Designing a nanobody against an archaeal iron-molybdenum cofactor biosynthesis protein

The site on this dinitrogenase iron-molybdenum cofactor biosynthesis protein, from a Thermoprotei archaeon, poses an awkward chemical problem. Acidic and basic side chains are interspersed with aromatic ones across its strands and a neighboring loop, so a binder must cover greasy surface without stranding polar groups. All structures here, and all verdicts on binding, come from computation rather than measurement.

Target sequence: MRIAFGTDDGKTLAKKHCGASRYFKIYEILEKKAVFIETRENTSGSEKIHGDPNKAKKISEILKDVDVLIGYTFGPNLRRIKKKFLPIVSRYREIDENIEIIKRNLNLIREELRREEKRVIMIEIGPKFKII

Starting nanobody: QVQLQESGGGLVQPGGSLRLSCAASGSTSRIFAMGWYRQAPGKQRELVAAIFSGGSTNYADSVKGRFTISRDNAKNTVYLQMNSLKPEDTAVYYCTAEVPGQTGLYWGQGTQVTVSS

The two are predicted to dock like this:
Amino acid sequence: MRIAFGTDDGKTLAKKHCGASRYFKIYEILEKKAVFIETRENTSGSEKIHGDPNKAKKISEILKDVDVLIGYTFGPNLRRIKKKFLPIVSRYREIDENIEIIKRNLNLIREELRREEKRVIMIEIGPKFKII
Amino acid sequence: QVQLQESGGGLVQPGGSLRLSCAASGSTSRIFAMGWYRQAPGKQRELVAAIFSGGSTNYADSVKGRFTISRDNAKNTVYLQMNSLKPEDTAVYYCTAEVPGQTGLYWGQGTQVTVSS
């Protein structure tokens, strides 16, 4: 399972719409391990590009090998993002904390990934998975 | 391309200190993070510490409070100050660099740290 984190600093989730993050940090998640793959620049937000469909298309191209997209929030493109990715909204800012929470909940995430229509997973403080 | 040169490894008694250095050369303006991994005999390679271009740091739980990573931006050099060393810290220590757009990390050749009586 491959996960992308929206980040501006490589350590924390960017406190903005995930698709507006400066970078995507990519991990491969196995049963007991998270393996860093790479950091990709987010080139989807060019000033020359208008309309939500073109931004979502560029993000899908940048993240063509990614199953799960995790961010602090998602913007109006969430409905397009859900067609390609399983979205996770997390209130934990630290990427390392999110990785540990994800590793403890892999079965639930895999079940959501198998759905034809993906829902949104929320990770709240305390920490609680909610599907909305 | 990024090249990494480690120094400062050696033999030290339990409770002692060492300072590792790693100088980066080449296309260093693209480095997003630098860090240290270690590998003990028969064990998997593990992250020890990382420092990001913005100055944020990460540490493995096993080294928190004992090890400190720092960076000299002018020299593109990172340091690992290792205090209160234990026999369990014995490993080859590898410097790493993360560059956006590159799969994986750049790796140094490694430097041996041995903590023994």

Numbering runs sequentially along each chain and follows no antibody scheme. Each variant is compared with its parent, the best design up to that point.

1. G101P, placed in the parent, is predicted to shift binding sharply for the worse. Gly101, in CDR3, makes a backbone-to-backbone hydrogen bond with Thr39 on a target strand, and the variant finds no reliable binding mode. Proline lacks an amide hydrogen and restricts the backbone, either of which could spoil that pairing.

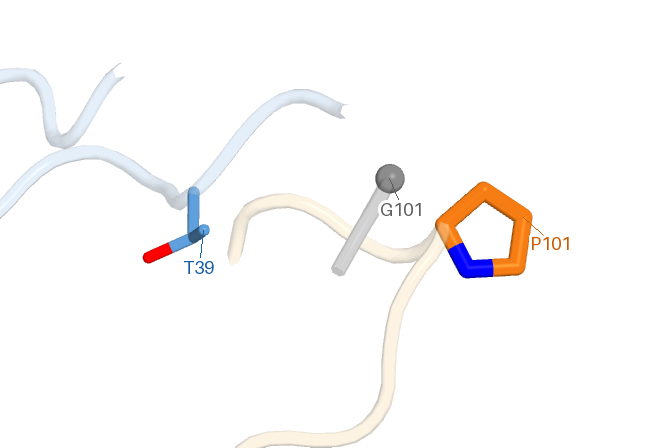
G101P near target Thr39, overlaid on the parent's pose, with the old side chain gray, the new one orange and target residues blue. Dashes in these pictures mark polar contacts in a single prediction; only those that persist from model to model count as bonds in the text.

2. F32I, E98I and G104F are expected to weaken the complex greatly. In the parent, CDR1's Phe32 rests against target Asp9, Gly10, Tyr23 and Thr39. In CDR3, Glu98 lies on target Phe36 and hydrogen-bonds to Thr39, while Gly104 pairs with the backbone of Ile37. The variant cannot be placed with confidence, and no single mutation can be blamed.

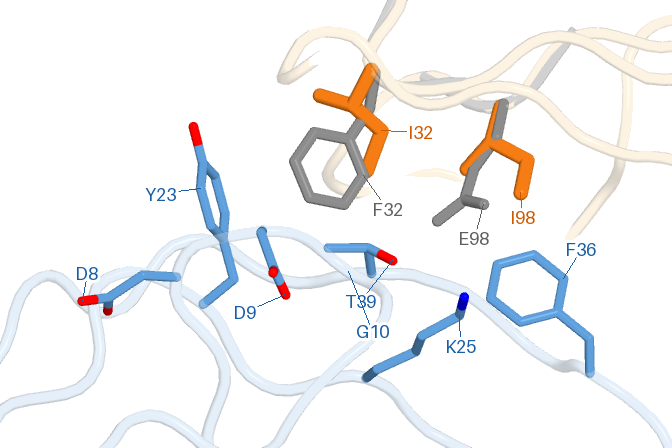
F32I and E98I on the parent's pose, with target Asp9, Gly10, Tyr23, Phe36 and Thr39.

3. Taken on its own, F52Q appears in the model to disfavor binding strongly. Phe52, in CDR2, lies against the target's loop at Gly10 and Lys11, and with glutamine no convincing complex forms. A flat ring probably covers the glycine and the lysine's hydrocarbon stem better than a flexible amide can.

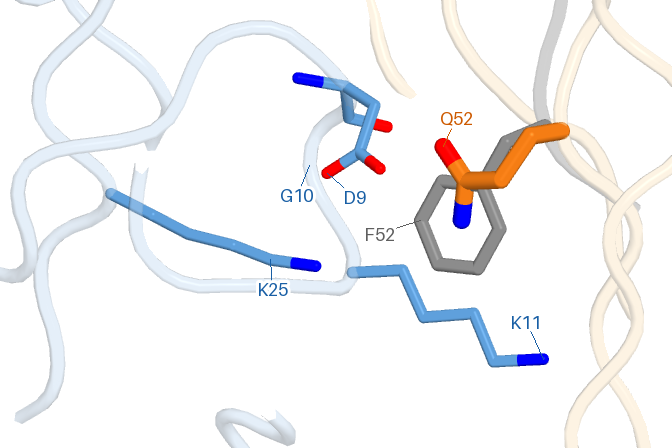
F52Q beside target Asp9, Gly10, Lys11 and Lys25.

4. My expectation from the model is that S53R, E98F and P100K together weaken binding severely. Ser53 in CDR2 has no persistent contact, but Glu98 hydrogen-bonds to target Thr39 and CDR3's Pro100 sits on Tyr23 and Thr39. The variant has no dependable pose. Removing an acid and adding basic residues may suit this lysine-bearing surface poorly, though the effects are inseparable.

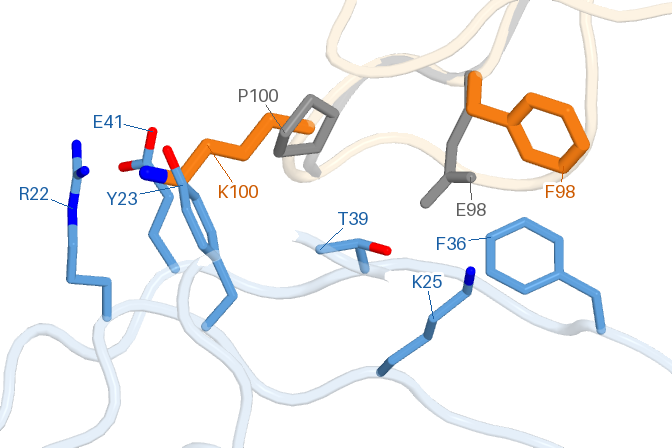
E98F and P100K on the parent's pose, with target Tyr23, Lys25, Phe36 and Thr39.

5. F32M, introduced into the parent, shifts predicted binding favorably. Methionine touches target Asp9, Gly10, Tyr23 and Thr39 just as phenylalanine did, so the contacts do not explain the gain. Perhaps the flexible chain fits more easily between loop and strands. This variant becomes the parent.

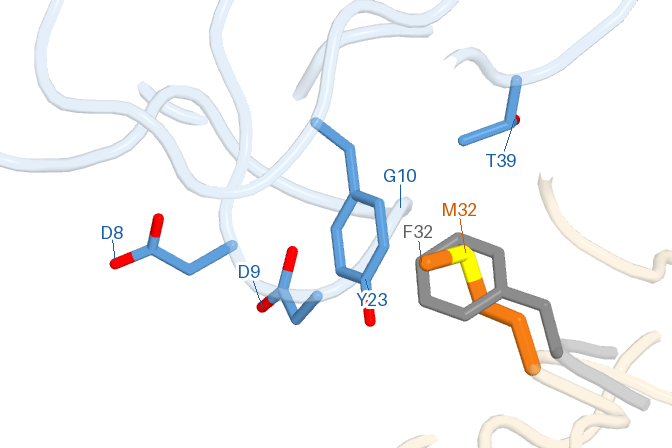
F32M among target Asp9, Gly10, Tyr23 and Thr39.

6. R30Y, S56D and G104K are expected to leave the complex much weaker. The parent's Arg30, in CDR1, forms a salt bridge with target Glu41, which tyrosine cannot replace. Ser56 in CDR2 leans on target Lys11, and Gly104 bonds to the Ile37 backbone. With no trustworthy model of the new complex, the responsible change stays unknown.

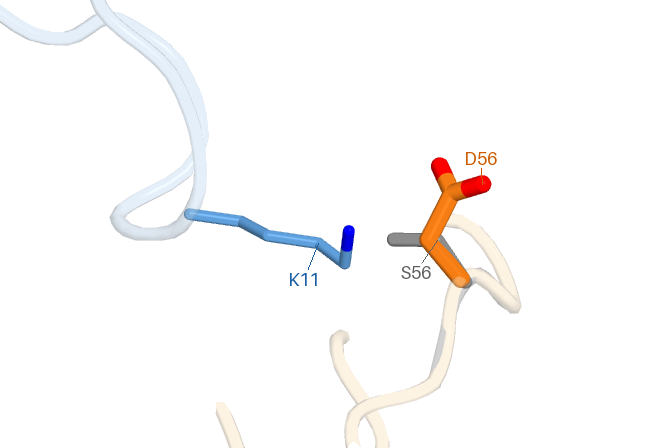
S56D on the parent's pose, beside target Lys11.

7. By itself, F52L appears computationally to disfavor binding heavily. The ring on target Gly10 and Lys11 is gone, and the nanobody no longer docks convincingly. Since leucine fails as glutamine did, hydrophobicity seems insufficient here, and a broad aromatic face probably matters.

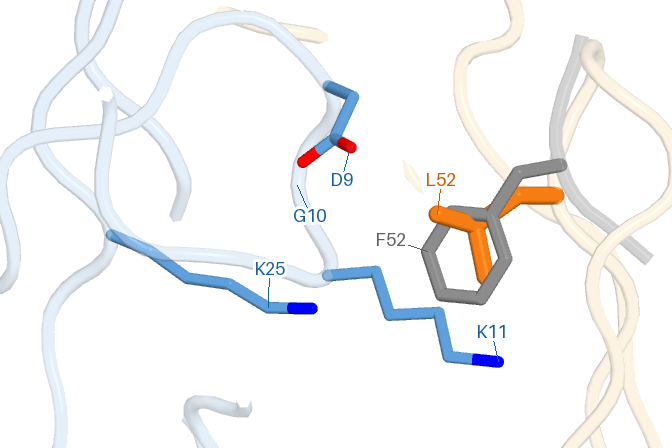
F52L beside target Asp9, Gly10, Lys11 and Lys25.

8. My reading is that R30Y, F52V and P100V greatly weaken predicted binding. They remove the charge paired with target Glu41, the ring on Gly10 and Lys11, and the proline on Tyr23 and Thr39, and no credible pose remains. Losing the aromatic at 52 might suffice, but this variant does not isolate it.

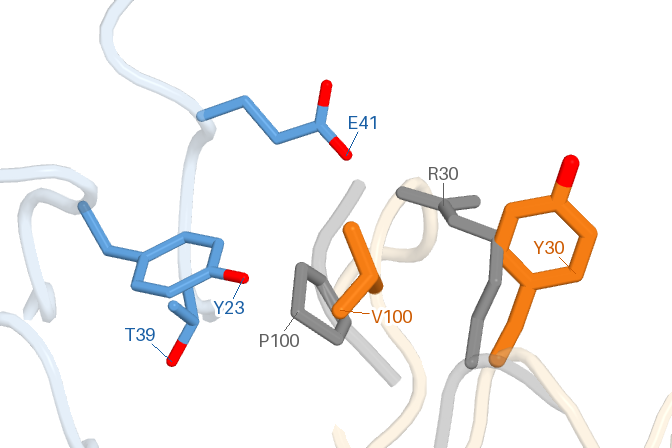
P100V and R30Y on the parent's pose, with target Tyr23, Thr39 and Glu41.

9. G101Y, placed in the parent, moves predicted binding far in the unfavorable direction. Tyrosine could in principle keep glycine's backbone bond to target Thr39, yet the complex is not modelled reliably. I suspect the ring is too bulky where CDR3 meets the strand.

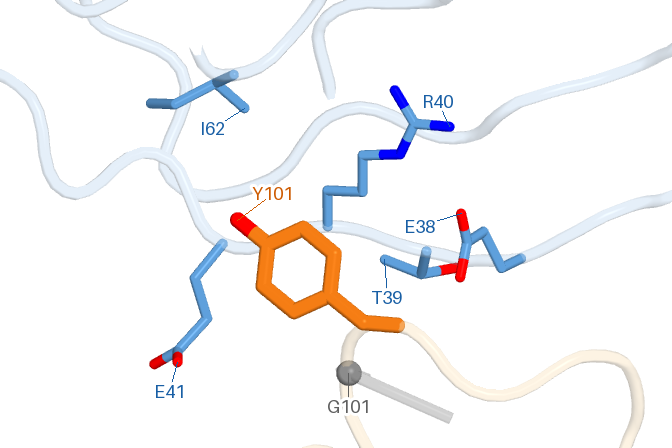
G101Y beside target Glu38, Thr39, Arg40 and Glu41.

10. M32R, F52L and P100L are expected to destabilize the complex badly. They alter the packing on target Tyr23 and Thr39 and on the Asp9 to Lys11 loop, leaving the binding mode undefined. F52L was already very damaging alone, so we learn little about the other mutations.

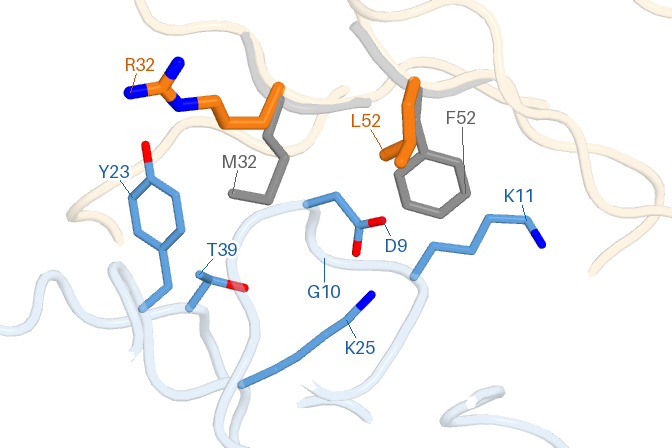
M32R and F52L on the parent's pose, with target Asp9, Gly10, Lys11, Tyr23 and Thr39.

11. Taken together, F52W, S56D and G101N appear to favor binding in the model. Trp52 keeps the packing on target Gly10 and Lys11 and adds a hydrogen bond to the Gly10 backbone, presumably through its indole NH. Asn101 preserves the Thr39 pairing, and also lies against target Glu41 and hydrogen-bonds to its backbone. Asp56 still touches Lys11 but sits near the like-charged target Asp9, and Pro100 loses its contact with Thr39. The new hydrogen bonds plausibly outweigh these costs, though no mutation can take individual credit. All three are carried into the new parent.

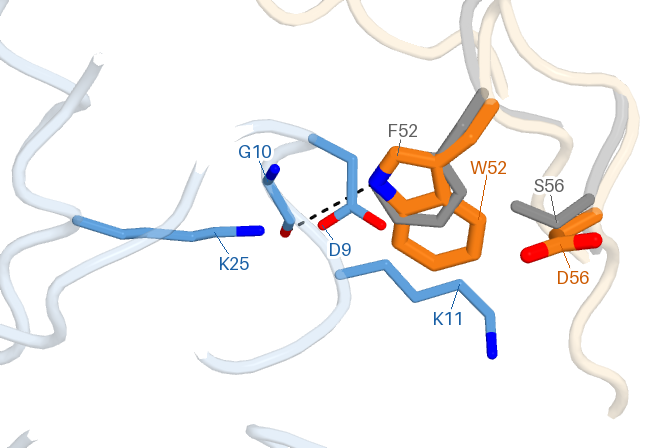
F52W and S56D beside target Asp9, Gly10, Lys11 and Lys25.

12. My expectation from the model is that E98N weakens binding drastically. In this parent, Glu98 forms a salt bridge with target Lys25 besides its contacts with Phe36 and Thr39. Asparagine gives no believable complex. Being neutral and shorter, it probably loses both the charge pairing and the reach.

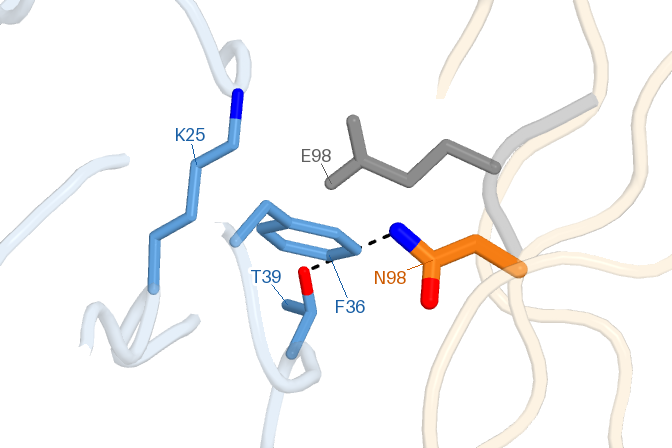
E98N near target Lys25, Phe36 and Thr39.

13. R30K, introduced into the parent, leaves predicted binding about where it was. Arginine's salt bridge with target Glu41 dwindles to a glancing contact with lysine, which suggests that the bridge itself contributes little. The parent keeps Arg30.

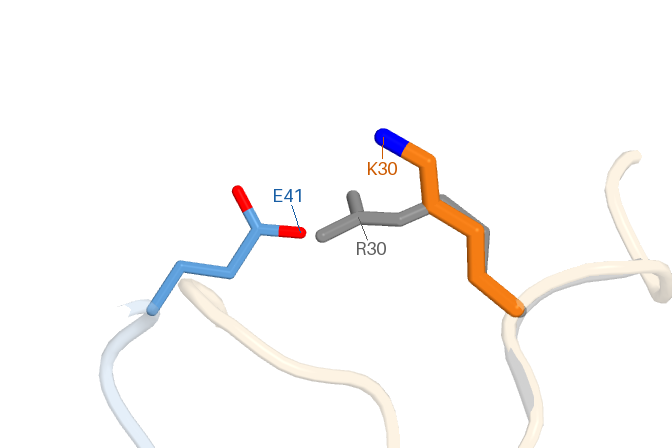
R30K next to target Glu41.

14. W52D is expected to weaken the complex greatly. Aspartate can reproduce neither the indole's cover of target Gly10 and Lys11 nor its hydrogen-bond donor, and no well-defined pose emerges. Its charge may also sit badly near target Asp9.

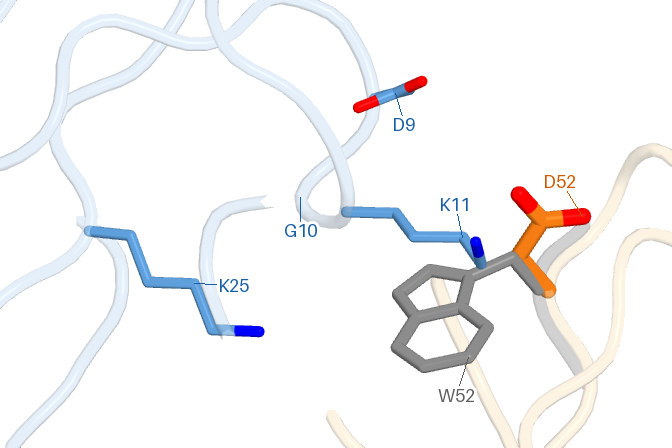
W52D on the parent's pose, with target Asp9, Gly10, Lys11 and Lys25.

15. As a set, N58H, N101D and T103E appear in the model to disfavor binding strongly. In CDR2, His58 only grazes target Asp96, to which asparagine hydrogen-bonded. In CDR3, Glu103 loses threonine's hydrogen bond to target Glu38 and merely brushes it and Ile37. Asp101 keeps its bonds to the Thr39 and Glu41 backbone but brings negative charge close to Glu41. Lost bonds and repulsion probably both contribute.

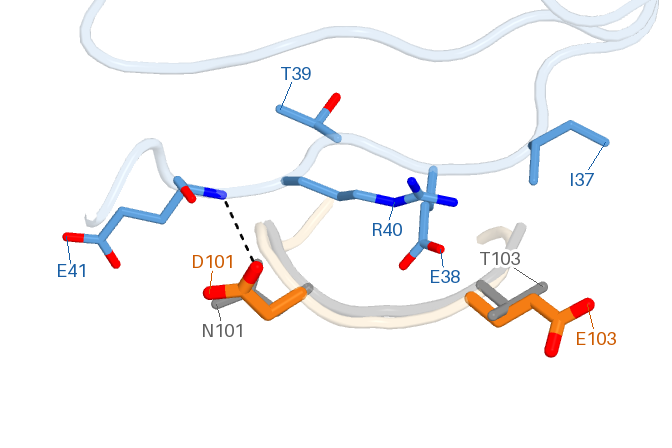
N101D and T103E along target Ile37 to Glu41.

The best design is variant 11, carrying F32M, F52W, S56D and G101N. Its interface is modelled with confidence, and it is predicted to bind far better than the starting nanobody.

Final sequence: QVQLQESGGGLVQPGGSLRLSCAASGSTSRIMAMGWYRQAPGKQRELVAAIWSGGDTNYADSVKGRFTISRDNAKNTVYLQMNSLKPEDTAVYYCTAEVPNQTGLYWGQGTQVTVSS

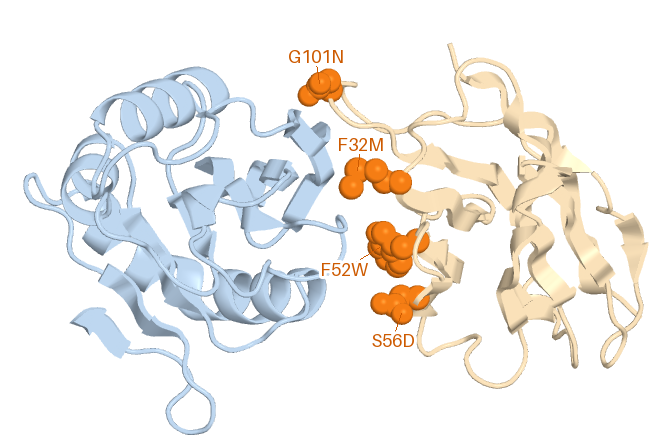
The final complex, with the target pale blue, the nanobody pale orange and the side chains changed from the start as orange spheres.

The predictions favor a CDR3 that pairs its backbone with the target's strand, through position 101 at Thr39 and Gly104 at Ile37. Position 101 accepts glycine or asparagine, but not proline or tyrosine. Nanobody Glu98 supplies a long acidic side chain for target Lys25 and Thr39, while Leu105 covers Phe36 and Pro100 covers Tyr23. Methionine is preferred to phenylalanine at 32, against target Tyr23 and Thr39. Position 52 wants an aromatic ring over target Gly10 and Lys11, tryptophan in the best design, whereas position 30 takes arginine or lysine. The models argue against a nonaromatic residue at 52 or shortening and neutralizing Glu98. More tentatively, they favor keeping neutral hydrogen-bonding groups at 58 and 103, and keeping acids away from target Glu38 and Glu41.